# Minibinder design review: a Desulfatibacillum AAA+ ATPase

## The starting interface

The starting design is a helical, 64-residue minibinder against an AAA+ ATPase domain-containing protein from Desulfatibacillum.

Target sequence: MKAHDNPFASRYMDSLPYIPIGTDWERILGGLKNQSGRGAVVGPKGTGKTTFLEELKRRLSREGYTVHLLRLNQERKRPDREEVRQICSGLDLQSAVLLDGAEQLSRLGWISFVFKTRKAGILVASSHSPGLLPTLLKTTATPELLQILANRLLPEDSPLEPEHSFRLFHARNGNLRLALMDLYDIWARR

Starting binder: MTIREAFSPLSDEEYEQAKEYAKELHEEGYSFRAIQKKVQGKYGLPKKVLKIIRRLFEYRFFPI

Predicted starting complex, target first:
Amino acid sequence: MKAHDNPFASRYMDSLPYIPIGTDWERILGGLKNQSGRGAVVGPKGTGKTTFLEELKRRLSREGYTVHLLRLNQERKRPDREEVRQICSGLDLQSAVLLDGAEQLSRLGWISFVFKTRKAGILVASSHSPGLLPTLLKTTATPELLQILANRLLPEDSPLEPEHSFRLFHARNGNLRLALMDLYDIWARR
Amino acid sequence: MTIREAFSPLSDEEYEQAKEYAKELHEEGYSFRAIQKKVQGKYGLPKKVLKIIRRLFEYRFFPI
């Protein structure tokens, strides 16, 4: 099968903004300040936690922060020790540390990470469950959000219909990442 | 089975190359099935690789 430009390719997916539902960035950033620069983004897989952290990185960078974003997942359950050491040697109040996938760390690994990053002005972590840091944001996903995201990527004359969005969303139990990957494959098979 | 175990015949350097190749194919718009077949063929990998390419993208290349 010949390759075609796919609107759901990772380069286009990487450009999607985080779209706050029921809040806005002013309230989010204000909440972070009210929590002394510490916060957790809590929600299930594929509900936008990574996208939120990337948007937060961009916004904090514009405010003059030096931002370090670390990602953990089932393939990388611990951050690189040398990378963490180098990051932590220069942390100050104008530093932000963002940890995606904090649920991958052991309890001792989390305690160690919090200690090593204590000098940073900002520490935000994503996780599936609350309790690691004061909750800053609970991510939620809806069929309507899936539709909005997909329609940002699709040609204007070929929007995702609400009924199709509903089916895709629920087929993946509300996992936006997996639903968007299904859309990729649907497009690729055209 | 882990993704790395499915690619076990490859050295770590070849594994990173295979991942980049898969990402390039994805950027070109190939279906996951086509990507699986191309990666398996290019690197001479066992058919078990056919089942795990989608998982590679779930954990590495889709930032949502």
């Amino acid at each position: 099968m010949k390759a075609h430009d796919n609107p759901f390719a990772s380069r286009y997916m990487d450009s999607l903004p985080y779209i706050p539902i029921g809040t806005d960035w002013e309230r989010i950033l204000g909440g972070l300040k009210n929590q002394s620069g510490r916060g957790a983004v809590v929600g299930p897989k594929g509900t936008g936690k990574t996208t939120f952290l990337e948007e937060l990185k961009r916004r904090l960078s514009r405010e003059g922060y030096t931002v370090h974003l670390l990602r953990l997942n089932q393939e990388r359950k611990r951050p690189d020790r040398e990378e963490v050491r180098q990051i932590c040697s220069g942390l100050d109040l104008q530093s932000a540390v963002l940890l995606d996938g904090a649920e991958q760390l052991s309890r001792l690994g989390w305690i160690s990470f919090v200690f090593k990053t204590r000098k940073a002005g900002i520490l935000v972590a994503s996780s599936h469950s609350p309790g690691l840091l004061p909750t800053l944001l609970k991510t939620t996903a809806t069929p309507e959000l899936l539709q909005i995201l997909a329609n940002r990527l699709l040609p204007e004359d070929s929007p995702l219909e609400p009924e199709h969005s509903f089916r895709l969303f629920h087929a993946r139990n509300g996992n936006l990442r997996l639903a968007l990957m299904d859309l990729y494959d649907i497009w690729a098979r055209r | 089975m882990t993704i790395r175990e499915a690619f076990s015949p490859l050295s770590d350097e070849e594994y990173e190359q295979a991942k980049e190749y898969a990402k390039e194919l994805h950027e070109e718009g190939y279906s996951f099935r086509a990507i699986q077949k191309k990666v398996q063929g290019k690197y001479g990998l066992p058919k078990k690789v056919l089942k795990i390419i989608r998982r590679l993208f779930e954990y590495r290349f889709f930032p949502i």

Binder His26 through Tyr30 lie against the target's N-terminal stretch and Tyr184. Binder Phe32, Arg54 and Glu58 meet the target helix bearing Met181, while Ile3 and Tyr59 reach the target's Asn73–Glu75 loop. The binder's tail, Phe62 to Ile64, rests on target Met13, Asp14, Arg177 and Met181.

All structures and binding effects here are computed estimates that await experimental confirmation. Each design is made from, and compared with, the best one so far, called the template.

## The tail and the loop after helix 2

Variant F62M/P63R, set against the target, shows a predicted gain in affinity. Binder Met62 keeps only target Met181 of the phenylalanine's partners, while Arg63 retains the contact with target Asp14 and adds a salt bridge to target Glu54. That charge pair may help, but the mutations are not separated here. Both enter the template.

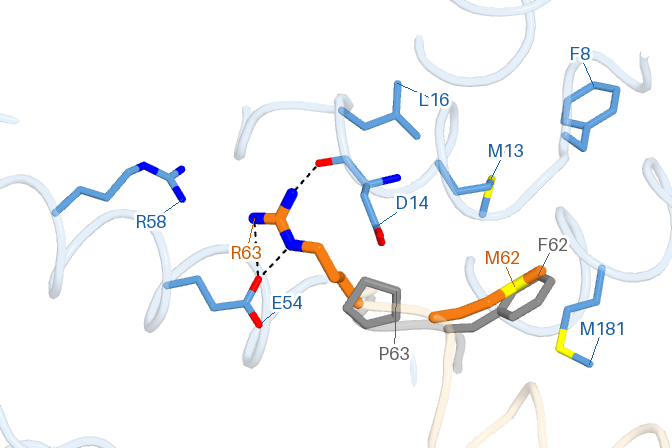
F62M/P63R near target Met13, Asp14, Glu54 and Met181, with old side chains gray, new ones orange and target residues blue. These views use one predicted model apiece and draw its polar contacts as dashes; only those that persist from model to model count as bonds in the text.

Assuming the binder acquires G29Y, the complex is expected to be more stable. The loop glycine only grazes the target, whereas tyrosine packs against target His4, Asp5, Asn6, Ala9 and Arg11 and hydrogen-bonds to Asp5 and Arg11. Filling this space apparently outweighs the hydrogen bonds lost by binder Glu27. Tyr29 is kept.

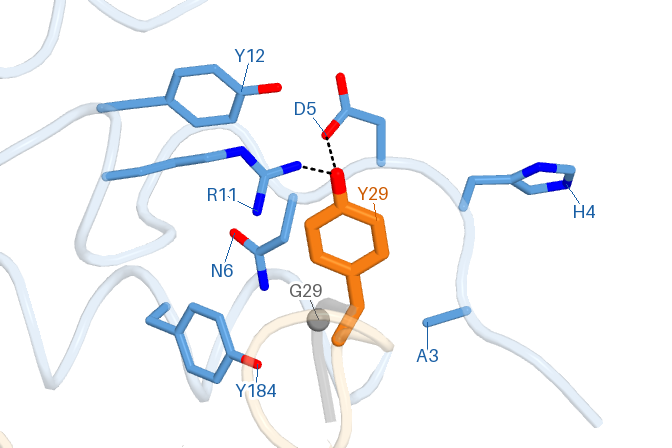
G29Y beside target His4, Asp5, Asn6 and Arg11.

Modeled next is E27T/Y29S, which appears to impair binding severely. No reliable pose emerges. Binder Glu27 has little contact to lose in this template, so removing the Tyr29 ring is the likelier cause, though neither mutation is isolated. The template stands.

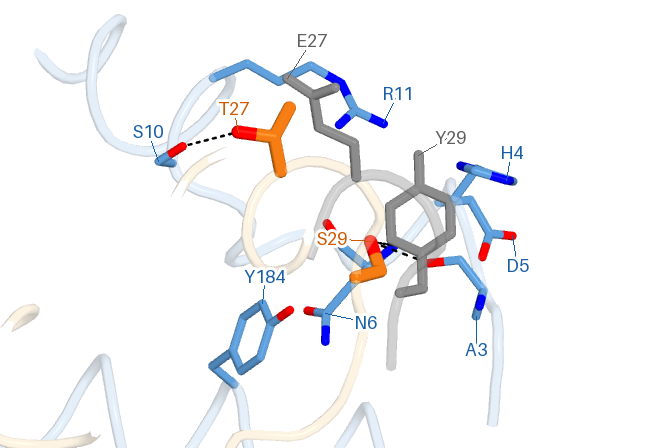
E27T/Y29S with target Asp5, Asn6, Ser10 and Arg11.

## Helices 3 and 4 and their flanking loops

Variant Y59Q brings a predicted loss in affinity. In binder helix 4, Tyr59 packs against target Asn73 and Glu75, but glutamine only brushes target Gln74. Binder Ile3 and Arg55 also lose polar contacts with Glu75, suggesting that this whole edge loosens. The mutation is set aside.

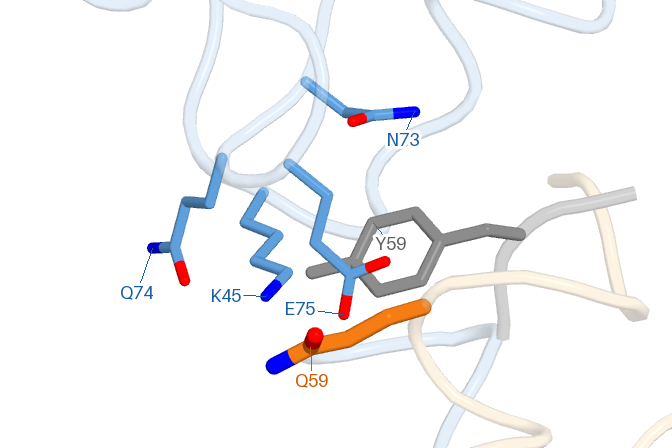
Y59Q beside target Asn73, Gln74 and Glu75.

With F32T, the complex is expected to be far less stable. Phe32, in binder helix 3, covers target Met181, Tyr184 and Asp185, and its backbone hydrogen-bonds to Asp185. The threonine design has no dependable pose, probably because a small polar side chain cannot replace that broad packing. Phe32 stays.

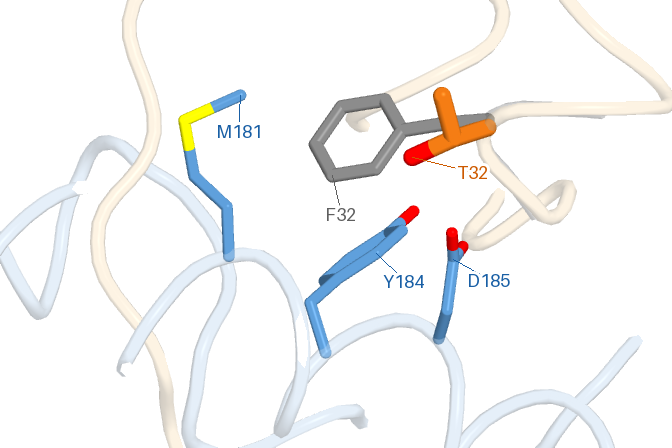
F32T laid onto the earlier design's pose, near target Met181, Tyr184 and Asp185.

Modeling M62F, a return to the original tail residue, suggests impaired binding. Neither side chain holds a steady target contact in this comparison, so the contacts do not explain the loss. The template retains Met62.

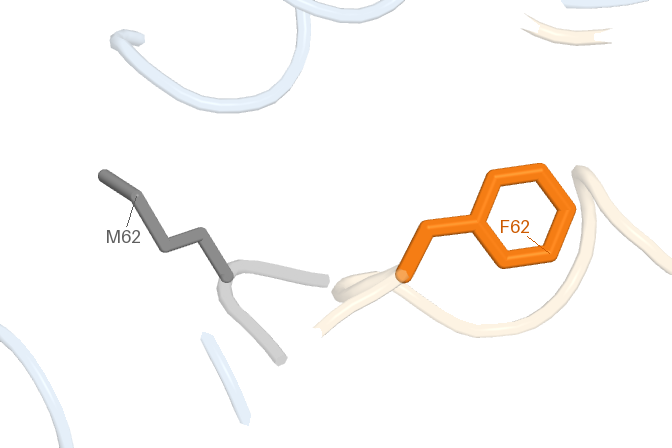
M62F with the old binder laid onto the new pose and no target residue close enough to draw.

Variant Y29F gives a computed loss in affinity. Phenylalanine preserves the packing along the target's N-terminal stretch but cannot hydrogen-bond to target Asp5 and Arg11. Since only the hydroxyl is removed, those bonds likely contribute beyond the ring itself. Tyr29 remains.

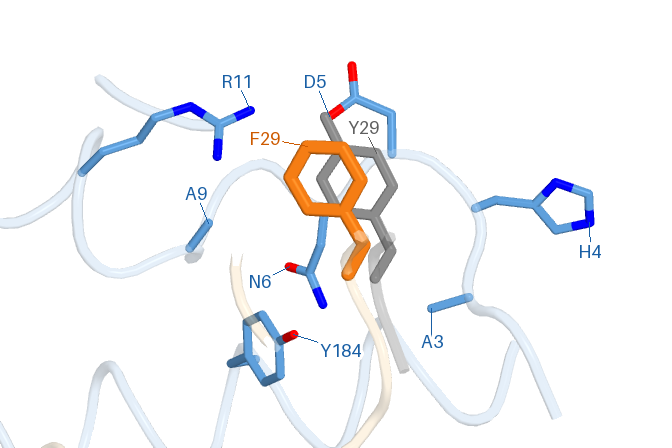
Y29F among target His4, Asp5, Asn6, Ala9 and Arg11.

## Around target Glu75

If the binder takes on Y59Q/R60E, the complex is predicted to be more stable. Binder Gln59 packs on target Asn73 and Glu75 and hydrogen-bonds to Glu75. Binder position 60 trades a salt bridge with target Asp14 for a hydrogen bond to Asn73, despite the like charge of nearby Glu75. Binder Arg4 and Tyr15 also engage Glu75 as Ile3 lets go. Because Y59Q alone is unfavorable, Glu60 seems to make the difference, perhaps by reseating this edge. The pair joins the template.

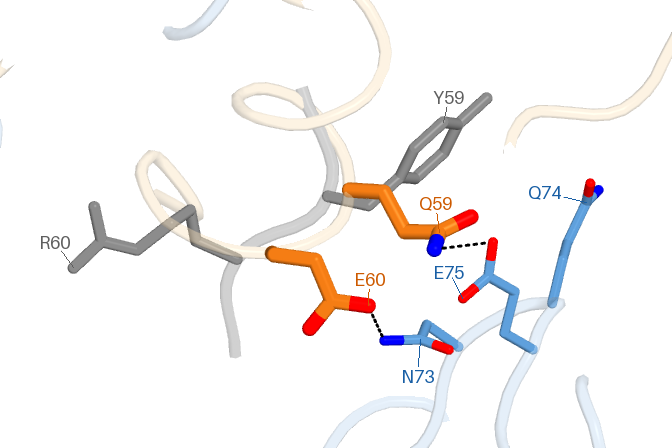
Y59Q/R60E near target Asn73, Gln74 and Glu75, with the old binder laid onto the new pose.

Here the modeled mutation is R4K, in binder helix 1, and it appears to leave binding essentially unaffected. Both residues hydrogen-bond to target Glu75 through their backbone, which plausibly makes the choice of basic side chain unimportant. Arg4 is retained.

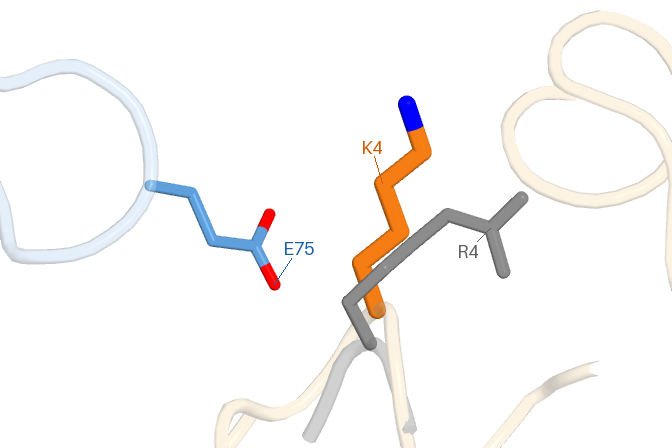
R4K beside target Glu75.

## The tail and the central face

Variant M62L/I64R shows a large predicted loss in affinity. In the current template, binder Met62 packs on target Ala9, Ser10, Met13 and Met181, and Ile64 on target Gly46 and Arg177. The variant cannot be placed with confidence. Branched leucine may fit poorly, or Arg64 may be repelled by Arg177. Neither is adopted.

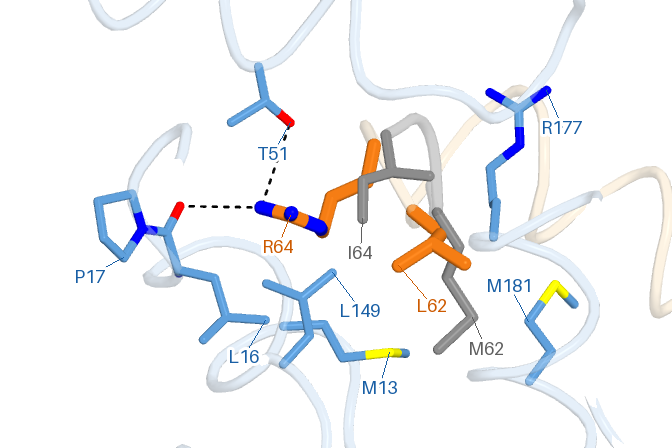
M62L/I64R with target Met13, Thr51, Arg177 and Met181.

Assuming the binder reverts through Y29G/R63P, the complex is expected to be much less stable. Glycine gives up the tyrosine's packing and its hydrogen bonds to target Asp5, Arg11 and Tyr12. Proline still touches target Thr50, but loses the bonds that binder Arg63 now makes to target Asp100 and the Leu72 backbone. Either loss could contribute, and the template is unchanged.

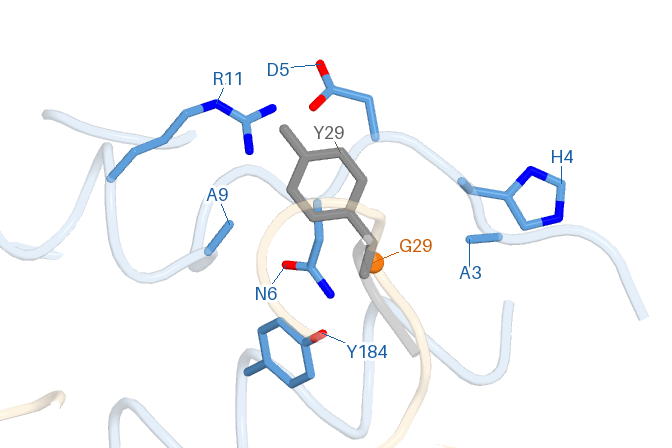
Y29G near target Asp5, Asn6, Ala9 and Arg11.

The model of E58Y points to impaired binding. Tyrosine keeps this helix 4 position's contacts with target Arg177, Leu178 and Met181, and even adds a hydrogen bond to target Asn175. The loss may reflect removing a negative charge beside Arg177, or the contacts that binder Tyr15 and Ile64 shed elsewhere. Glu58 stays.

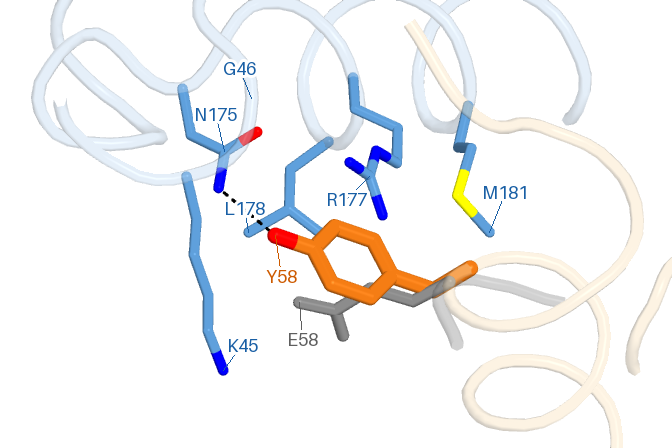
E58Y beside target Asn175, Arg177, Leu178 and Met181.

Variant E28L yields no appreciable change in predicted affinity. Glu28, in binder helix 2, rests on target Lys2, while leucine scarcely reaches target Met1. The position seems peripheral, and the template keeps glutamate.

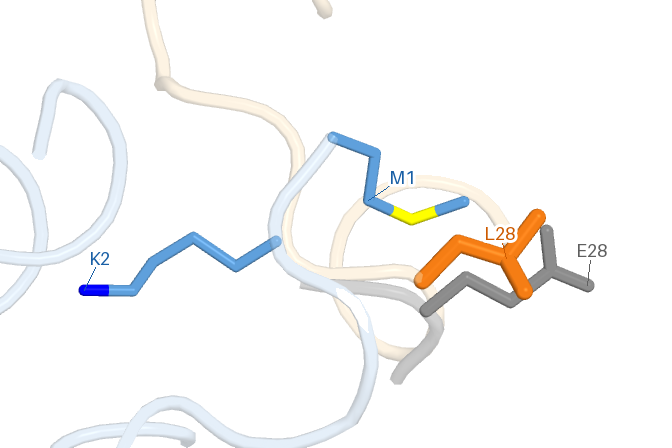
E28L near target Met1 and Lys2.

Given H26F/Y30N, the complex is predicted to be far less stable. Binder His26 packs on target Ala9 and Tyr184 and hydrogen-bonds to Tyr184 and the Ser10 backbone, while binder Tyr30 bonds to Tyr184 through its own backbone. No credible pose survives. Phenylalanine lacks histidine's polar nitrogens, a plausible cause, but Y30N may share the blame. Both are dropped.

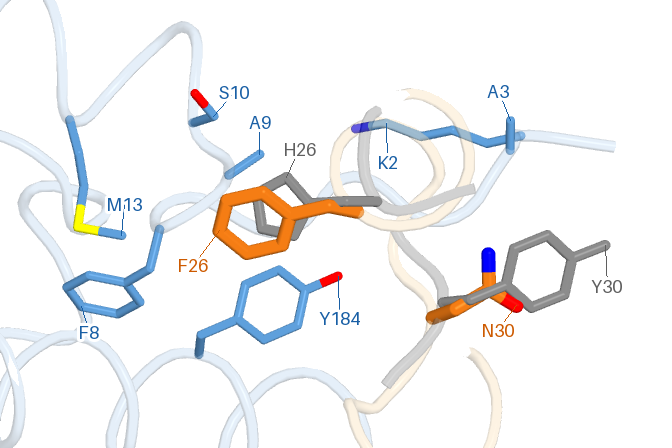
H26F/Y30N with target Ala9, Ser10, Met13 and Tyr184.

## The patch around target Met13 and Arg177

M62F is modeled again, now on the Gln59/Glu60 template, and appears to enhance binding. Like methionine, the ring packs on target Ser10, Met13 and Met181. It leaves target Ala9 but gains packing and a backbone hydrogen bond with target Arg177. The contrast with the earlier M62F design suggests that phenylalanine pays off when the rest of the binder seats the tail on this patch. Phe62 enters the template.

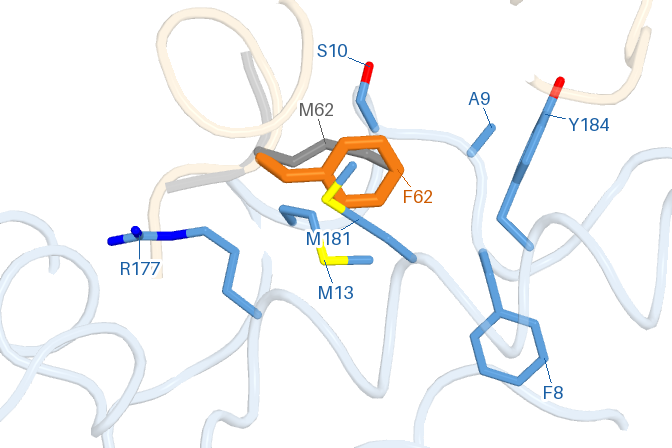
M62F among target Ser10, Met13, Arg177 and Met181.

Variant F62R produces a steep predicted loss in affinity. Arginine abandons target Ser10, Met13 and Met181 and lies against target Arg177, placing like charges together. Lost hydrophobic packing and repulsion probably both count. Phe62 is kept.

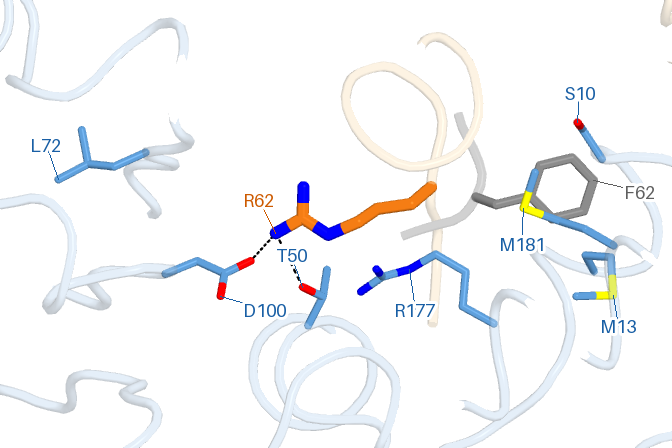
F62R near target Ser10, Met13, Arg177 and Met181.

Should the binder acquire H26M/I64E, the complex is expected to be much less stable. Binder Met26 still packs on target Ser10 and Tyr184, but of histidine's hydrogen bonds only the one from its own backbone remains. Binder Glu64 forms salt bridges with target Lys49 and Arg177, yet gives up isoleucine's packing on target Met13 and Leu180. The new charge pairs apparently cannot offset these losses, whose shares are unknown. The template stands.

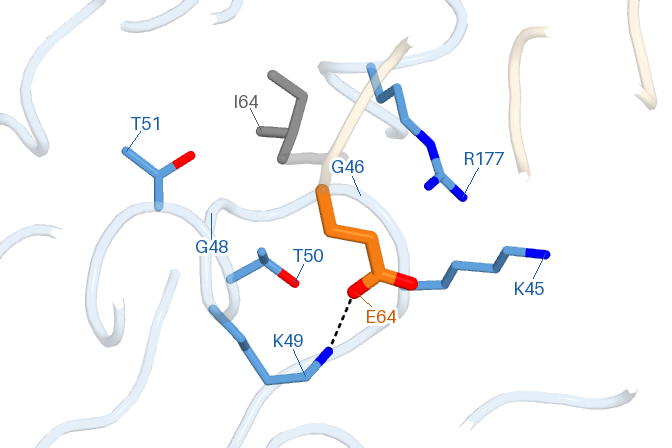
I64E near target Lys45, Lys49, Thr51 and Arg177.

## What this target favors

The best design overall carries G29Y/Y59Q/R60E/P63R, with Phe62 restored. It is predicted to bind far better than the start, with a confidently modeled interface.

Final binder: MTIREAFSPLSDEEYEQAKEYAKELHEEYYSFRAIQKKVQGKYGLPKKVLKIIRRLFEQEFFRI

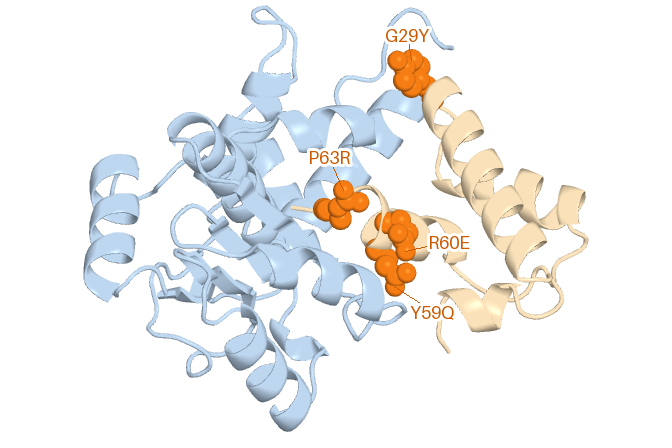
The whole final complex, with the target pale blue, the binder pale orange and the side chains changed by G29Y/Y59Q/R60E/P63R as orange spheres.

The predictions favor aromatic side chains at three binder positions: Tyr29, whose hydroxyl reaches target Asp5 and Arg11; Phe32, over target Met181 and Tyr184; and Phe62, against target Met13 and Met181, provided the tail is seated there. They also support a hydrogen-bonding His26 near target Ser10 and Tyr184 and a hydrophobic Ile64, though both are only changed alongside other mutations.

Around this core, the models favor polar residues. In the final design, binder Glu58 pairs with target Arg177, and binder Arg54, never varied, with target Asp182 and Asp185. Binder Gln59 and Glu60 are best taken together, meeting target Glu75 and Arg76 respectively. Binder Arg63 belongs to the favored set, but its partners shift and its final neighbor, target Arg71, shares its charge, so its role is uncertain. Binder positions 4 and 28 tolerate the mutations tried.

The predictions argue against shrinking binder residues 29 or 32, removing the Tyr29 hydroxyl, placing tyrosine at 58, or bringing positive charge from the tail up against target Arg177.